# Shaping a nanobody against an enterococcal HNH protein

The target is an HNH endonuclease signature motif containing protein from Enterococcus faecalis, possibly a single domain of it.

Target sequence: MITQERLKELLEYNPETGQFTNKILRGRLKVGAFAGTLRSDGYIQIRLDKKAYYAQQLAFLYMTGKLPEEVDHINRVRSDNRWVNLRESNRQENSRNRKS

The starting binder is a nanobody: EVQLLESGGGLVQAGDSLRLSCAASGRTFRIDIMGWFRQAPGKEREFVAAILWKGGVAYYADSVKGRFTISRDNAKNTVYLQMNSLKPEDTAIYYCAASKGSLLFLIDEEDFYNYWGQGTQVTVSS

Predicted starting complex, target first:
Amino acid sequence: MITQERLKELLEYNPETGQFTNKILRGRLKVGAFAGTLRSDGYIQIRLDKKAYYAQQLAFLYMTGKLPEEVDHINRVRSDNRWVNLRESNRQENSRNRKS
Amino acid sequence: EVQLLESGGGLVQAGDSLRLSCAASGRTFRIDIMGWFRQAPGKEREFVAAILWKGGVAYYADSVKGRFTISRDNAKNTVYLQMNSLKPEDTAIYYCAASKGSLLFLIDEEDFYNYWGQGTQVTVSS
């Protein structure tokens, strides 16, 4: 599980655009390049330290220091990771496929 | 394959607006990302903006943020570039491009894009 500190070492998150950019060279990834892969289901996936994360989960970790189980996109656009568009879901009330 | 047809270029004065269009045809391929690049005289071609096919989320070069807006009409397979507050520095040939790729770290790279239009000239006089 990645920490907030490690995440901020690797990526910059812009809450106004919802975008992550790389801070360090990692494989083919240039400093300043946009991070992530657009999945066929519309989510943005980012691999860090050999583990895949949803970009909306990383946005919460970046902004709050806690990695949530579930994050909703308020406007239902799964690739729109602007901070104002994200809402944490209550894990006890939701059984979800959002981890995939 | 996919063909891209740009339109809407022209000569305008500084501060004016222009809207570029790019219609994609040959709908046998799923395009995941469409974008705009530009090339000013004597300069390398540079990224301007891109939009995700799903959801319409947009990516911009820093030089155009706040002035340019990329949008997509899914029914027409057309993308638009609304260019506001134009400056002489925006003078360039504007190229439409399309990609079947999904790796966002390549979104501002020419080699990421599989299909290209012929370009449309935008000239901004002072």

Residues are numbered sequentially along each chain, without antibody-specific numbering. The nanobody grips through two loops, CDR2 and CDR3. In CDR3, the backbones of Ser102, Leu104 and Phe105 hydrogen-bond to the backbones of target Leu38, Gly36 and Phe34, respectively. Binder Leu103 rests on target Thr37, Ile107 rests on target Phe34, and Glu109 forms a salt bridge with target Lys30. From CDR2, Leu52 meets target Leu38, Val57 meets target Ser79 and Asp80, and Ala58 and Tyr59 lie against target Gln19.

All structures here are computer models, and the binding effects are predicted from them rather than measured. Each candidate makes one substitution in the baseline, the best design up to that point.

## CDR2 beside target Leu38 and Ser79

Problem: What happens when the binder's lysine 54 is changed to isoleucine?

Solution: Predicted affinity stays about the same, and Lys54 is retained. The lysine only grazes target Ser40 and Ser79, and isoleucine grazes just Ser79. Elsewhere, binder Leu104 gains packing on target Leu38, and Phe105 gains a backbone hydrogen bond to target Gly36, without evident benefit.

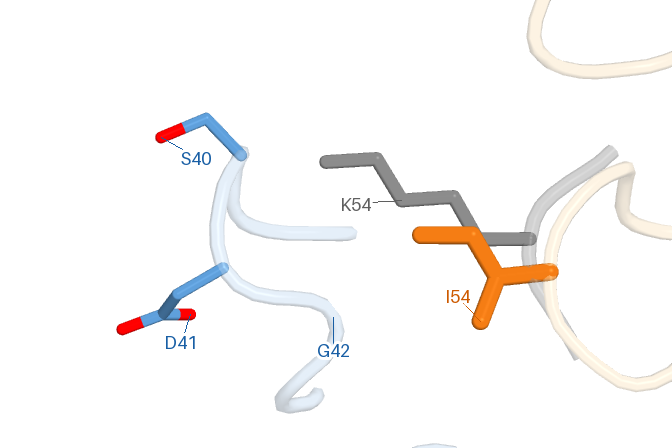
Lysine 54 to isoleucine near target Ser40, Asp41 and Gly42, with the old side chain gray, the new one orange and target residues blue. Here and below, any dashes link polar atoms that lie close in one sampled model; the text follows the consensus of the predictions, so the two can differ.

Problem: Does changing leucine 52 to isoleucine, in the same loop, make a difference?

Solution: Predicted affinity increases greatly, and Ile52 enters the baseline. Both isomers pack on target Leu38, a natural partner for a hydrocarbon side chain. The new contacts from binder Leu104 and Phe105 are the same ones that bring no benefit in the previous candidate, so the contacts do not explain this gain.

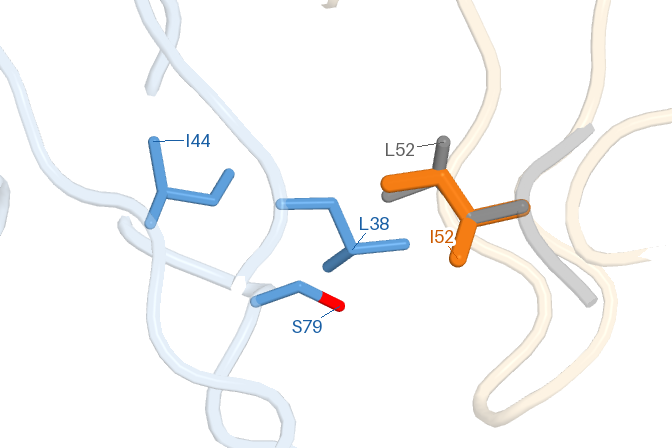
Leucine 52 to isoleucine, with target Leu38, Ile44 and Ser79.

## The middle of CDR3 and the edge of CDR2

Problem: How does the binder fare with phenylalanine 105 changed to tryptophan?

Solution: This substitution is predicted to boost binding and is carried forward. Phenylalanine packs on target Leu29 and makes a backbone hydrogen bond to Gly36. Tryptophan lacks that bond in this model but packs on both residues. Glycine has no side chain, so its exposed backbone may suit the broader ring.

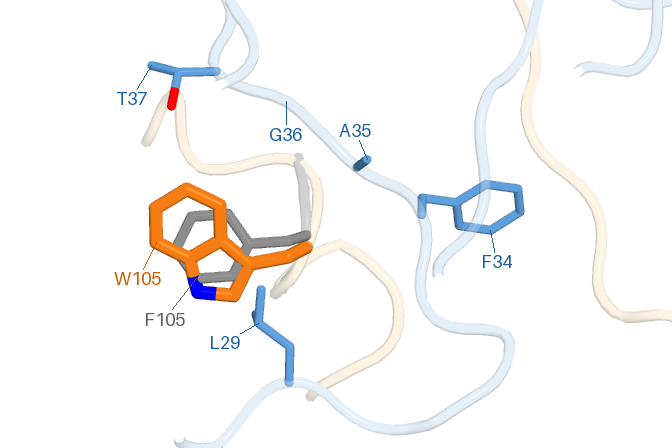
Phenylalanine 105 to tryptophan, with target Leu29 and Phe34 through Thr37.

Problem: With Ile52 and Trp105 in place, what does lysine 54 to isoleucine do?

Solution: The prediction is again level, and the baseline stands. Either side chain merely brushes target Ser79, probably too lightly for its charge or greasiness to matter.

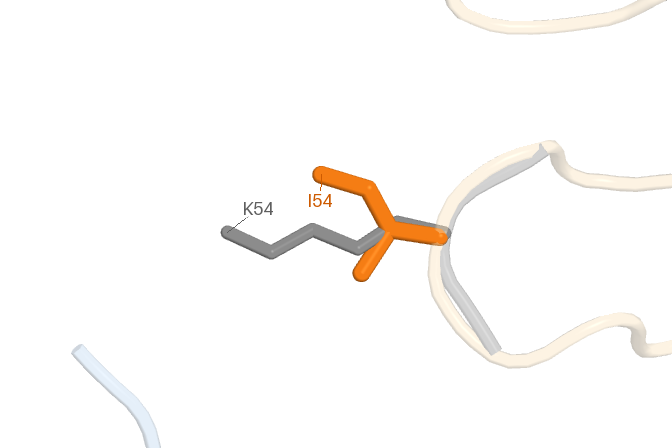
Lysine 54 to isoleucine, with no target residue near enough to be drawn.

Problem: What follows from changing leucine 104 to proline in CDR3?

Solution: The candidate comes out far behind in the prediction, so Leu104 stays. Leucine packs on target Gly36, Thr37 and Ile44, and its backbone hydrogen-bonds to Gly36. The proline variant cannot be placed reliably on the target. Proline has no amide hydrogen and restricts the backbone, which could disrupt that pairing.

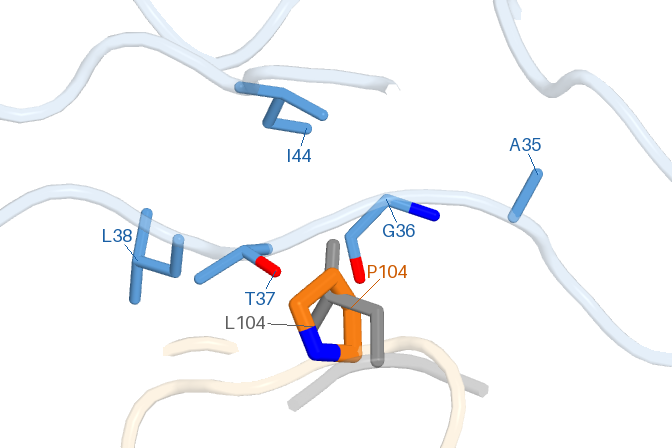
Leucine 104 to proline, laid onto the baseline's pose, with target Ala35 through Leu38 and Ile44.

Problem: Further along CDR3, what is the effect of isoleucine 107 to tyrosine?

Solution: Predicted affinity decreases sharply, and the substitution is dropped. Isoleucine lies against target Phe34, while the tyrosine variant yields no trustworthy arrangement. Aromatic rings often pair well, but this site may lack room for another.

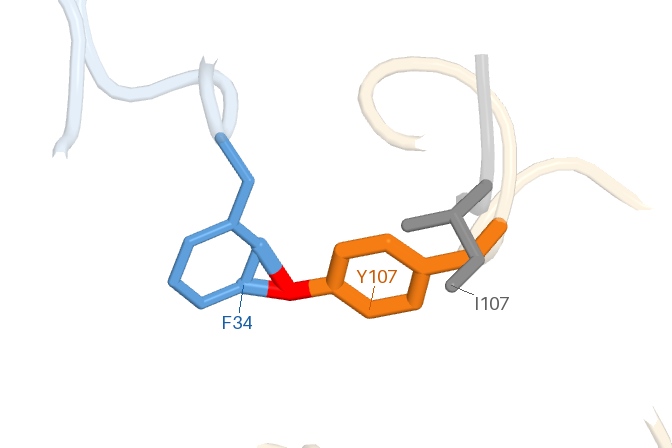
Isoleucine 107 to tyrosine, with target Phe34.

Problem: In CDR2, what comes of changing valine 57 to methionine?

Solution: Predicted binding is essentially unchanged, and Val57 remains. Both side chains rest on target Ser79 and Asp80, polar loop residues that probably offer little reward for extra hydrophobic length. Binder Trp105 gains a backbone hydrogen bond to target Phe34, while Leu104 loses its packing on target Thr37.

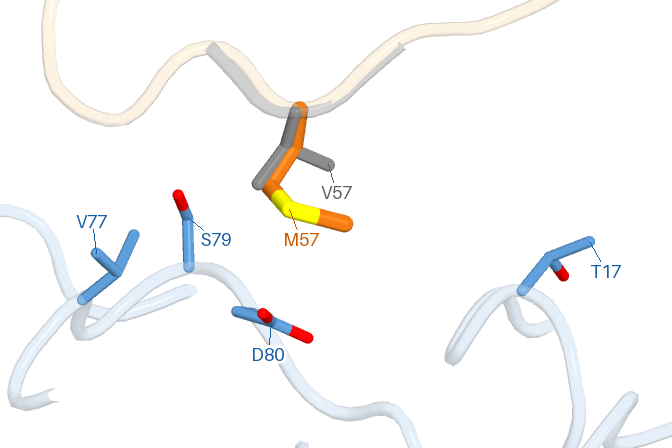
Valine 57 to methionine, with target Thr17, Val77, Ser79 and Asp80.

## Side chains around target Phe34, Leu38 and Ile44

Problem: How does the design respond to leucine 104 to tyrosine?

Solution: The substitution is predicted to diminish binding severely and is set aside. In place of leucine's fit against target Gly36, Thr37 and Ile44, there is no dependable bound structure. Tyrosine can make the backbone bonds that proline cannot, so its bulk is the likelier difficulty.

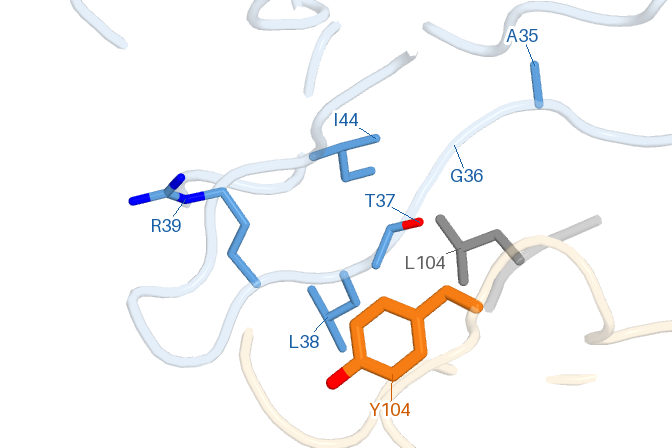
Leucine 104 to tyrosine, laid onto the baseline's pose, with target Ala35 through Arg39 and Ile44.

Problem: What does the binder make of isoleucine 107 to valine?

Solution: It comes out behind in the prediction, and Ile107 is kept. Valine still touches target Phe34, and binder Trp105 gains a backbone hydrogen bond to that residue. With one carbon fewer, however, valine probably covers less of the ring.

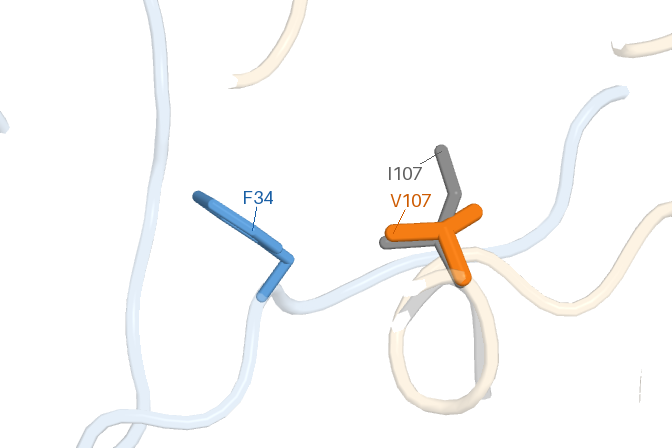
Isoleucine 107 to valine, with target Phe34.

Problem: And what of the same exchange in CDR2, isoleucine 52 to valine?

Solution: Predicted affinity decreases, so the baseline keeps Ile52. Both residues pack on target Leu38 and branch close to the backbone, which suggests that the smaller valine simply fills the space less fully.

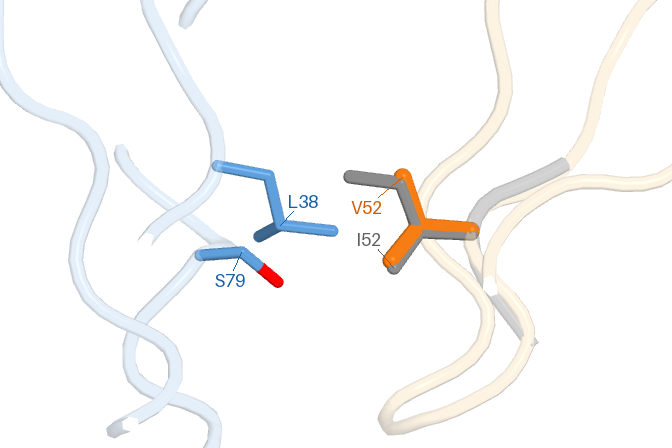
Isoleucine 52 to valine, with target Leu38 and Ser79.

Problem: What happens when leucine 104 is changed to asparagine?

Solution: This is predicted to diminish binding and is not adopted. Asparagine only skims target Thr37, giving up leucine's packing and its backbone bond to Gly36. The nanobody shifts: its Ser102, Leu103 and Trp105 lose packing on target Leu38, Thr37 and Leu29, while its Ile33, Leu106 and Asp108 find target Leu38, Leu29 and Ala33, respectively. Asparagine is near leucine in size, so hydrophobic character appears to matter too.

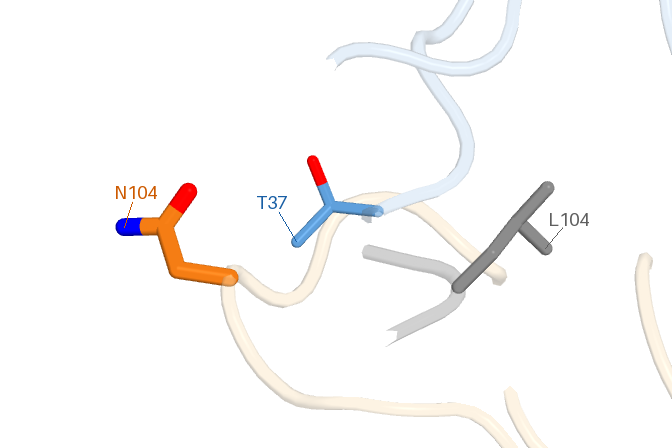
Leucine 104 to asparagine, with the old binder laid onto the new pose and target Thr37 drawn.

Problem: How does tyrosine 59 to asparagine, in CDR2, turn out?

Solution: Predicted affinity decreases steeply, and Tyr59 stays. Tyrosine spans target Gln19 and Phe34, whereas asparagine reaches only Phe34. Binder Ala58 also loses its backbone hydrogen bond to target Gln19, and Leu104 loses contact with target Thr37. The ring may both cover surface and steady its neighbours.

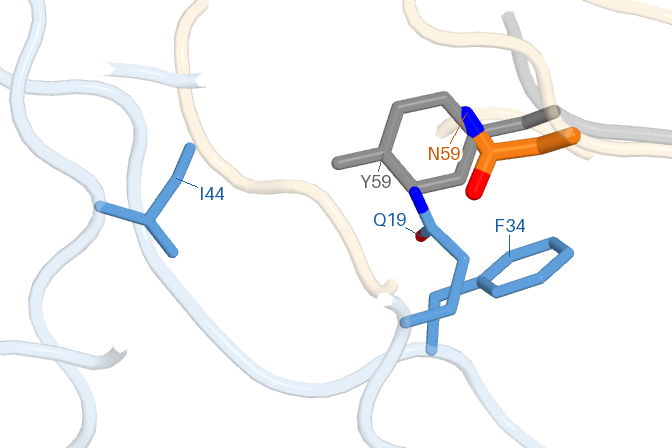
Tyrosine 59 to asparagine, with target Gln19, Phe34 and Ile44.

Problem: What is the result of changing tryptophan 105 to leucine?

Solution: The candidate falls far behind in the prediction, leaving Trp105 in place. Leucine keeps the packing on target Leu29 and makes a backbone hydrogen bond to Phe34, but it no longer covers Gly36. Together with the phenylalanine comparison, this points to a need for a broad, flat side chain.

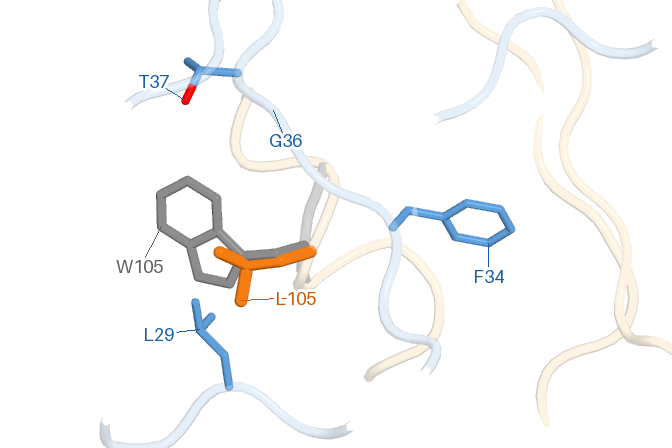
Tryptophan 105 to leucine, with target Leu29, Phe34, Gly36 and Thr37.

Problem: Where does isoleucine 107 to lysine leave the design?

Solution: Predicted binding drops heavily, and the baseline is unchanged. Isoleucine's contact with target Phe34 gives way to a complex that cannot be modelled with confidence. Lysine is long, flexible and charged, probably a poor match for a site that seems to prefer compact hydrocarbon.

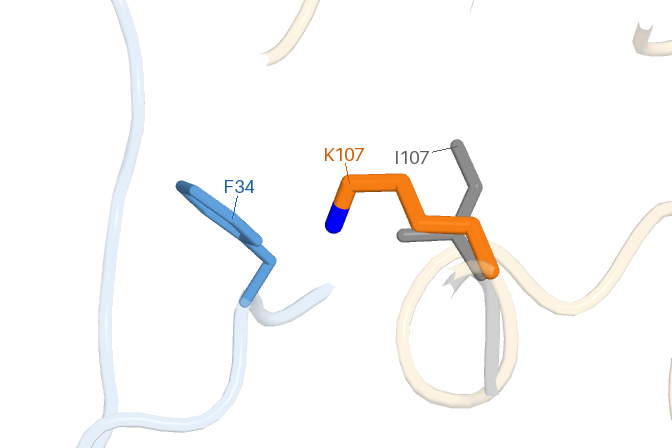
Isoleucine 107 to lysine, with target Phe34.

## Around target Thr37 and Leu38

Problem: What does leucine 103 to asparagine do in CDR3?

Solution: Predicted affinity increases, and Asn103 joins the baseline. Leucine packs on target Thr37, while asparagine just brushes Gly36 and Thr37. The added contacts belong to binder Trp105, which now packs on target Asn22 and Ala35 and makes a backbone hydrogen bond to Phe34. Asparagine may let the loop settle so that the tryptophan sits more snugly.

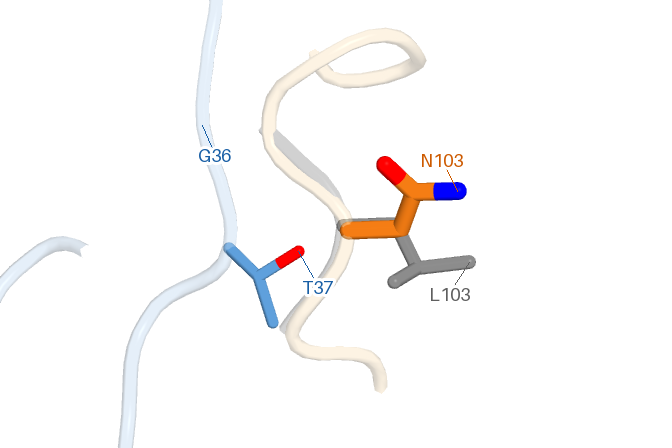
Leucine 103 to asparagine, with target Gly36 and Thr37.

Problem: On this baseline, what happens if isoleucine 52 goes back to leucine?

Solution: The two designs are about even in the prediction, so Ile52 is retained. Each isomer packs on target Leu38, as before. Isoleucine's large earlier advantage does not recur and may depend on the surrounding sequence, although the contacts do not show how.

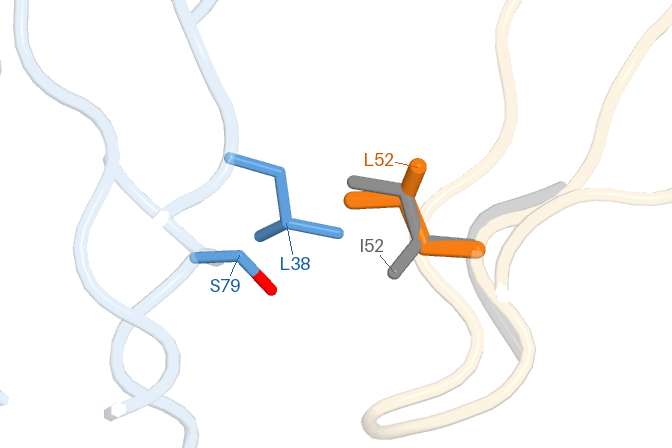
Isoleucine 52 to leucine, with target Leu38 and Ser79.

## The surface from target Gln19 to Phe34

Problem: What is the effect of glutamate 109 to methionine in CDR3?

Solution: Predicted affinity holds steady, and Glu109 remains. The salt bridge to target Lys30 is traded for packing on Arg28. The new contact may offset the loss, or binder Asp108, which also pairs with Lys30, may be enough.

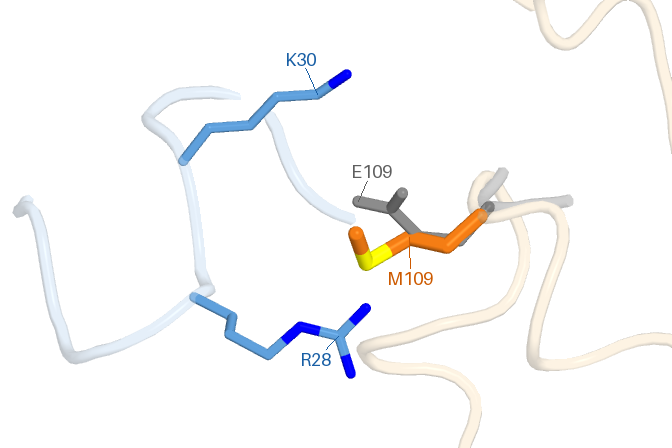
Glutamate 109 to methionine, with target Arg28 and Lys30.

Problem: How does the binder respond when tyrosine 59 is changed to phenylalanine?

Solution: There is no appreciable change in predicted binding, and Tyr59 is kept. Phenylalanine packs on target Gln19 and Phe34 just as tyrosine does, though binder Leu104 loses contact with target Leu38. Set beside the asparagine result, this suggests that the ring matters and the hydroxyl is dispensable.

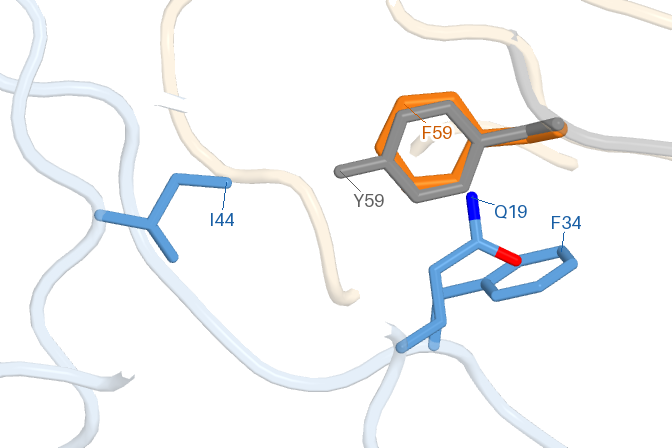
Tyrosine 59 to phenylalanine, with target Gln19, Phe34 and Ile44.

Problem: What comes of changing aspartate 108 to tyrosine in CDR3?

Solution: The candidate comes out behind in the prediction, so Asp108 stays. Tyrosine packs on target Phe34 but gives up the salt bridge to Lys30. Binder Leu104 also loses packing on target Thr37 and Leu38, and Trp105 on target Asn22. The cost could come from the missing charge, a disturbed loop, or both.

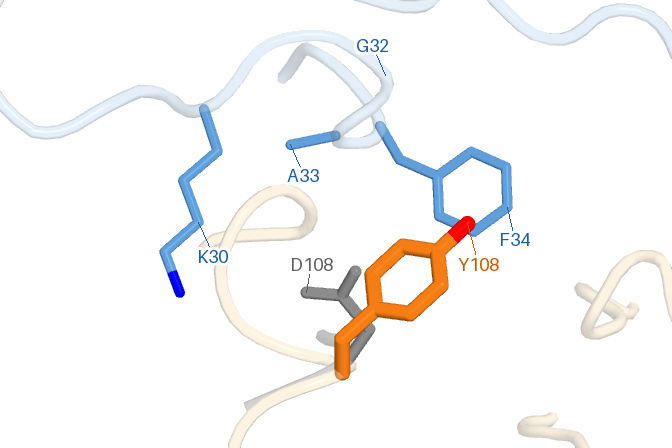
Aspartate 108 to tyrosine, with target Lys30, Gly32, Ala33 and Phe34.

## What this target wants from a binder

The best design carries leucine 52 to isoleucine, leucine 103 to asparagine and phenylalanine 105 to tryptophan. It comes out far ahead of the start in the prediction, with a confidently modelled interface.

Final sequence: EVQLLESGGGLVQAGDSLRLSCAASGRTFRIDIMGWFRQAPGKEREFVAAIIWKGGVAYYADSVKGRFTISRDNAKNTVYLQMNSLKPEDTAIYYCAASKGSNLWLIDEEDFYNYWGQGTQVTVSS

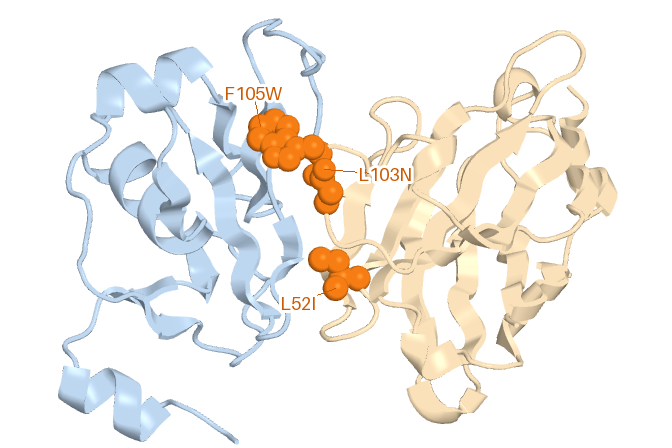
The whole final complex, with the target pale blue, the binder pale orange and the side chains that differ from the start as orange spheres.

The predictions favor a CDR3 whose backbone pairs with target Phe34, Gly36 and Leu38, supported by well-fitted hydrophobic side chains. They prefer leucine at binder position 104, against target Ile44 and its neighbours, and tryptophan at 105, spread over target Asn22, Leu29, Ala35 and Gly36. Isoleucine at 107 and an aromatic ring at 59 cover target Phe34. At 52, facing target Leu38, isoleucine is the safer choice, although leucine matches it on the later baseline.

Around this core, the models prefer asparagine to leucine at 103 and aspartate to tyrosine at 108, opposite target Lys30. Binder positions 54, 57 and 109 tolerate the replacements tried. The predictions argue against proline, tyrosine or asparagine at 104, tyrosine or lysine at 107, and shrinking the side chains at 52, 107 or 105, or losing the ring at 59.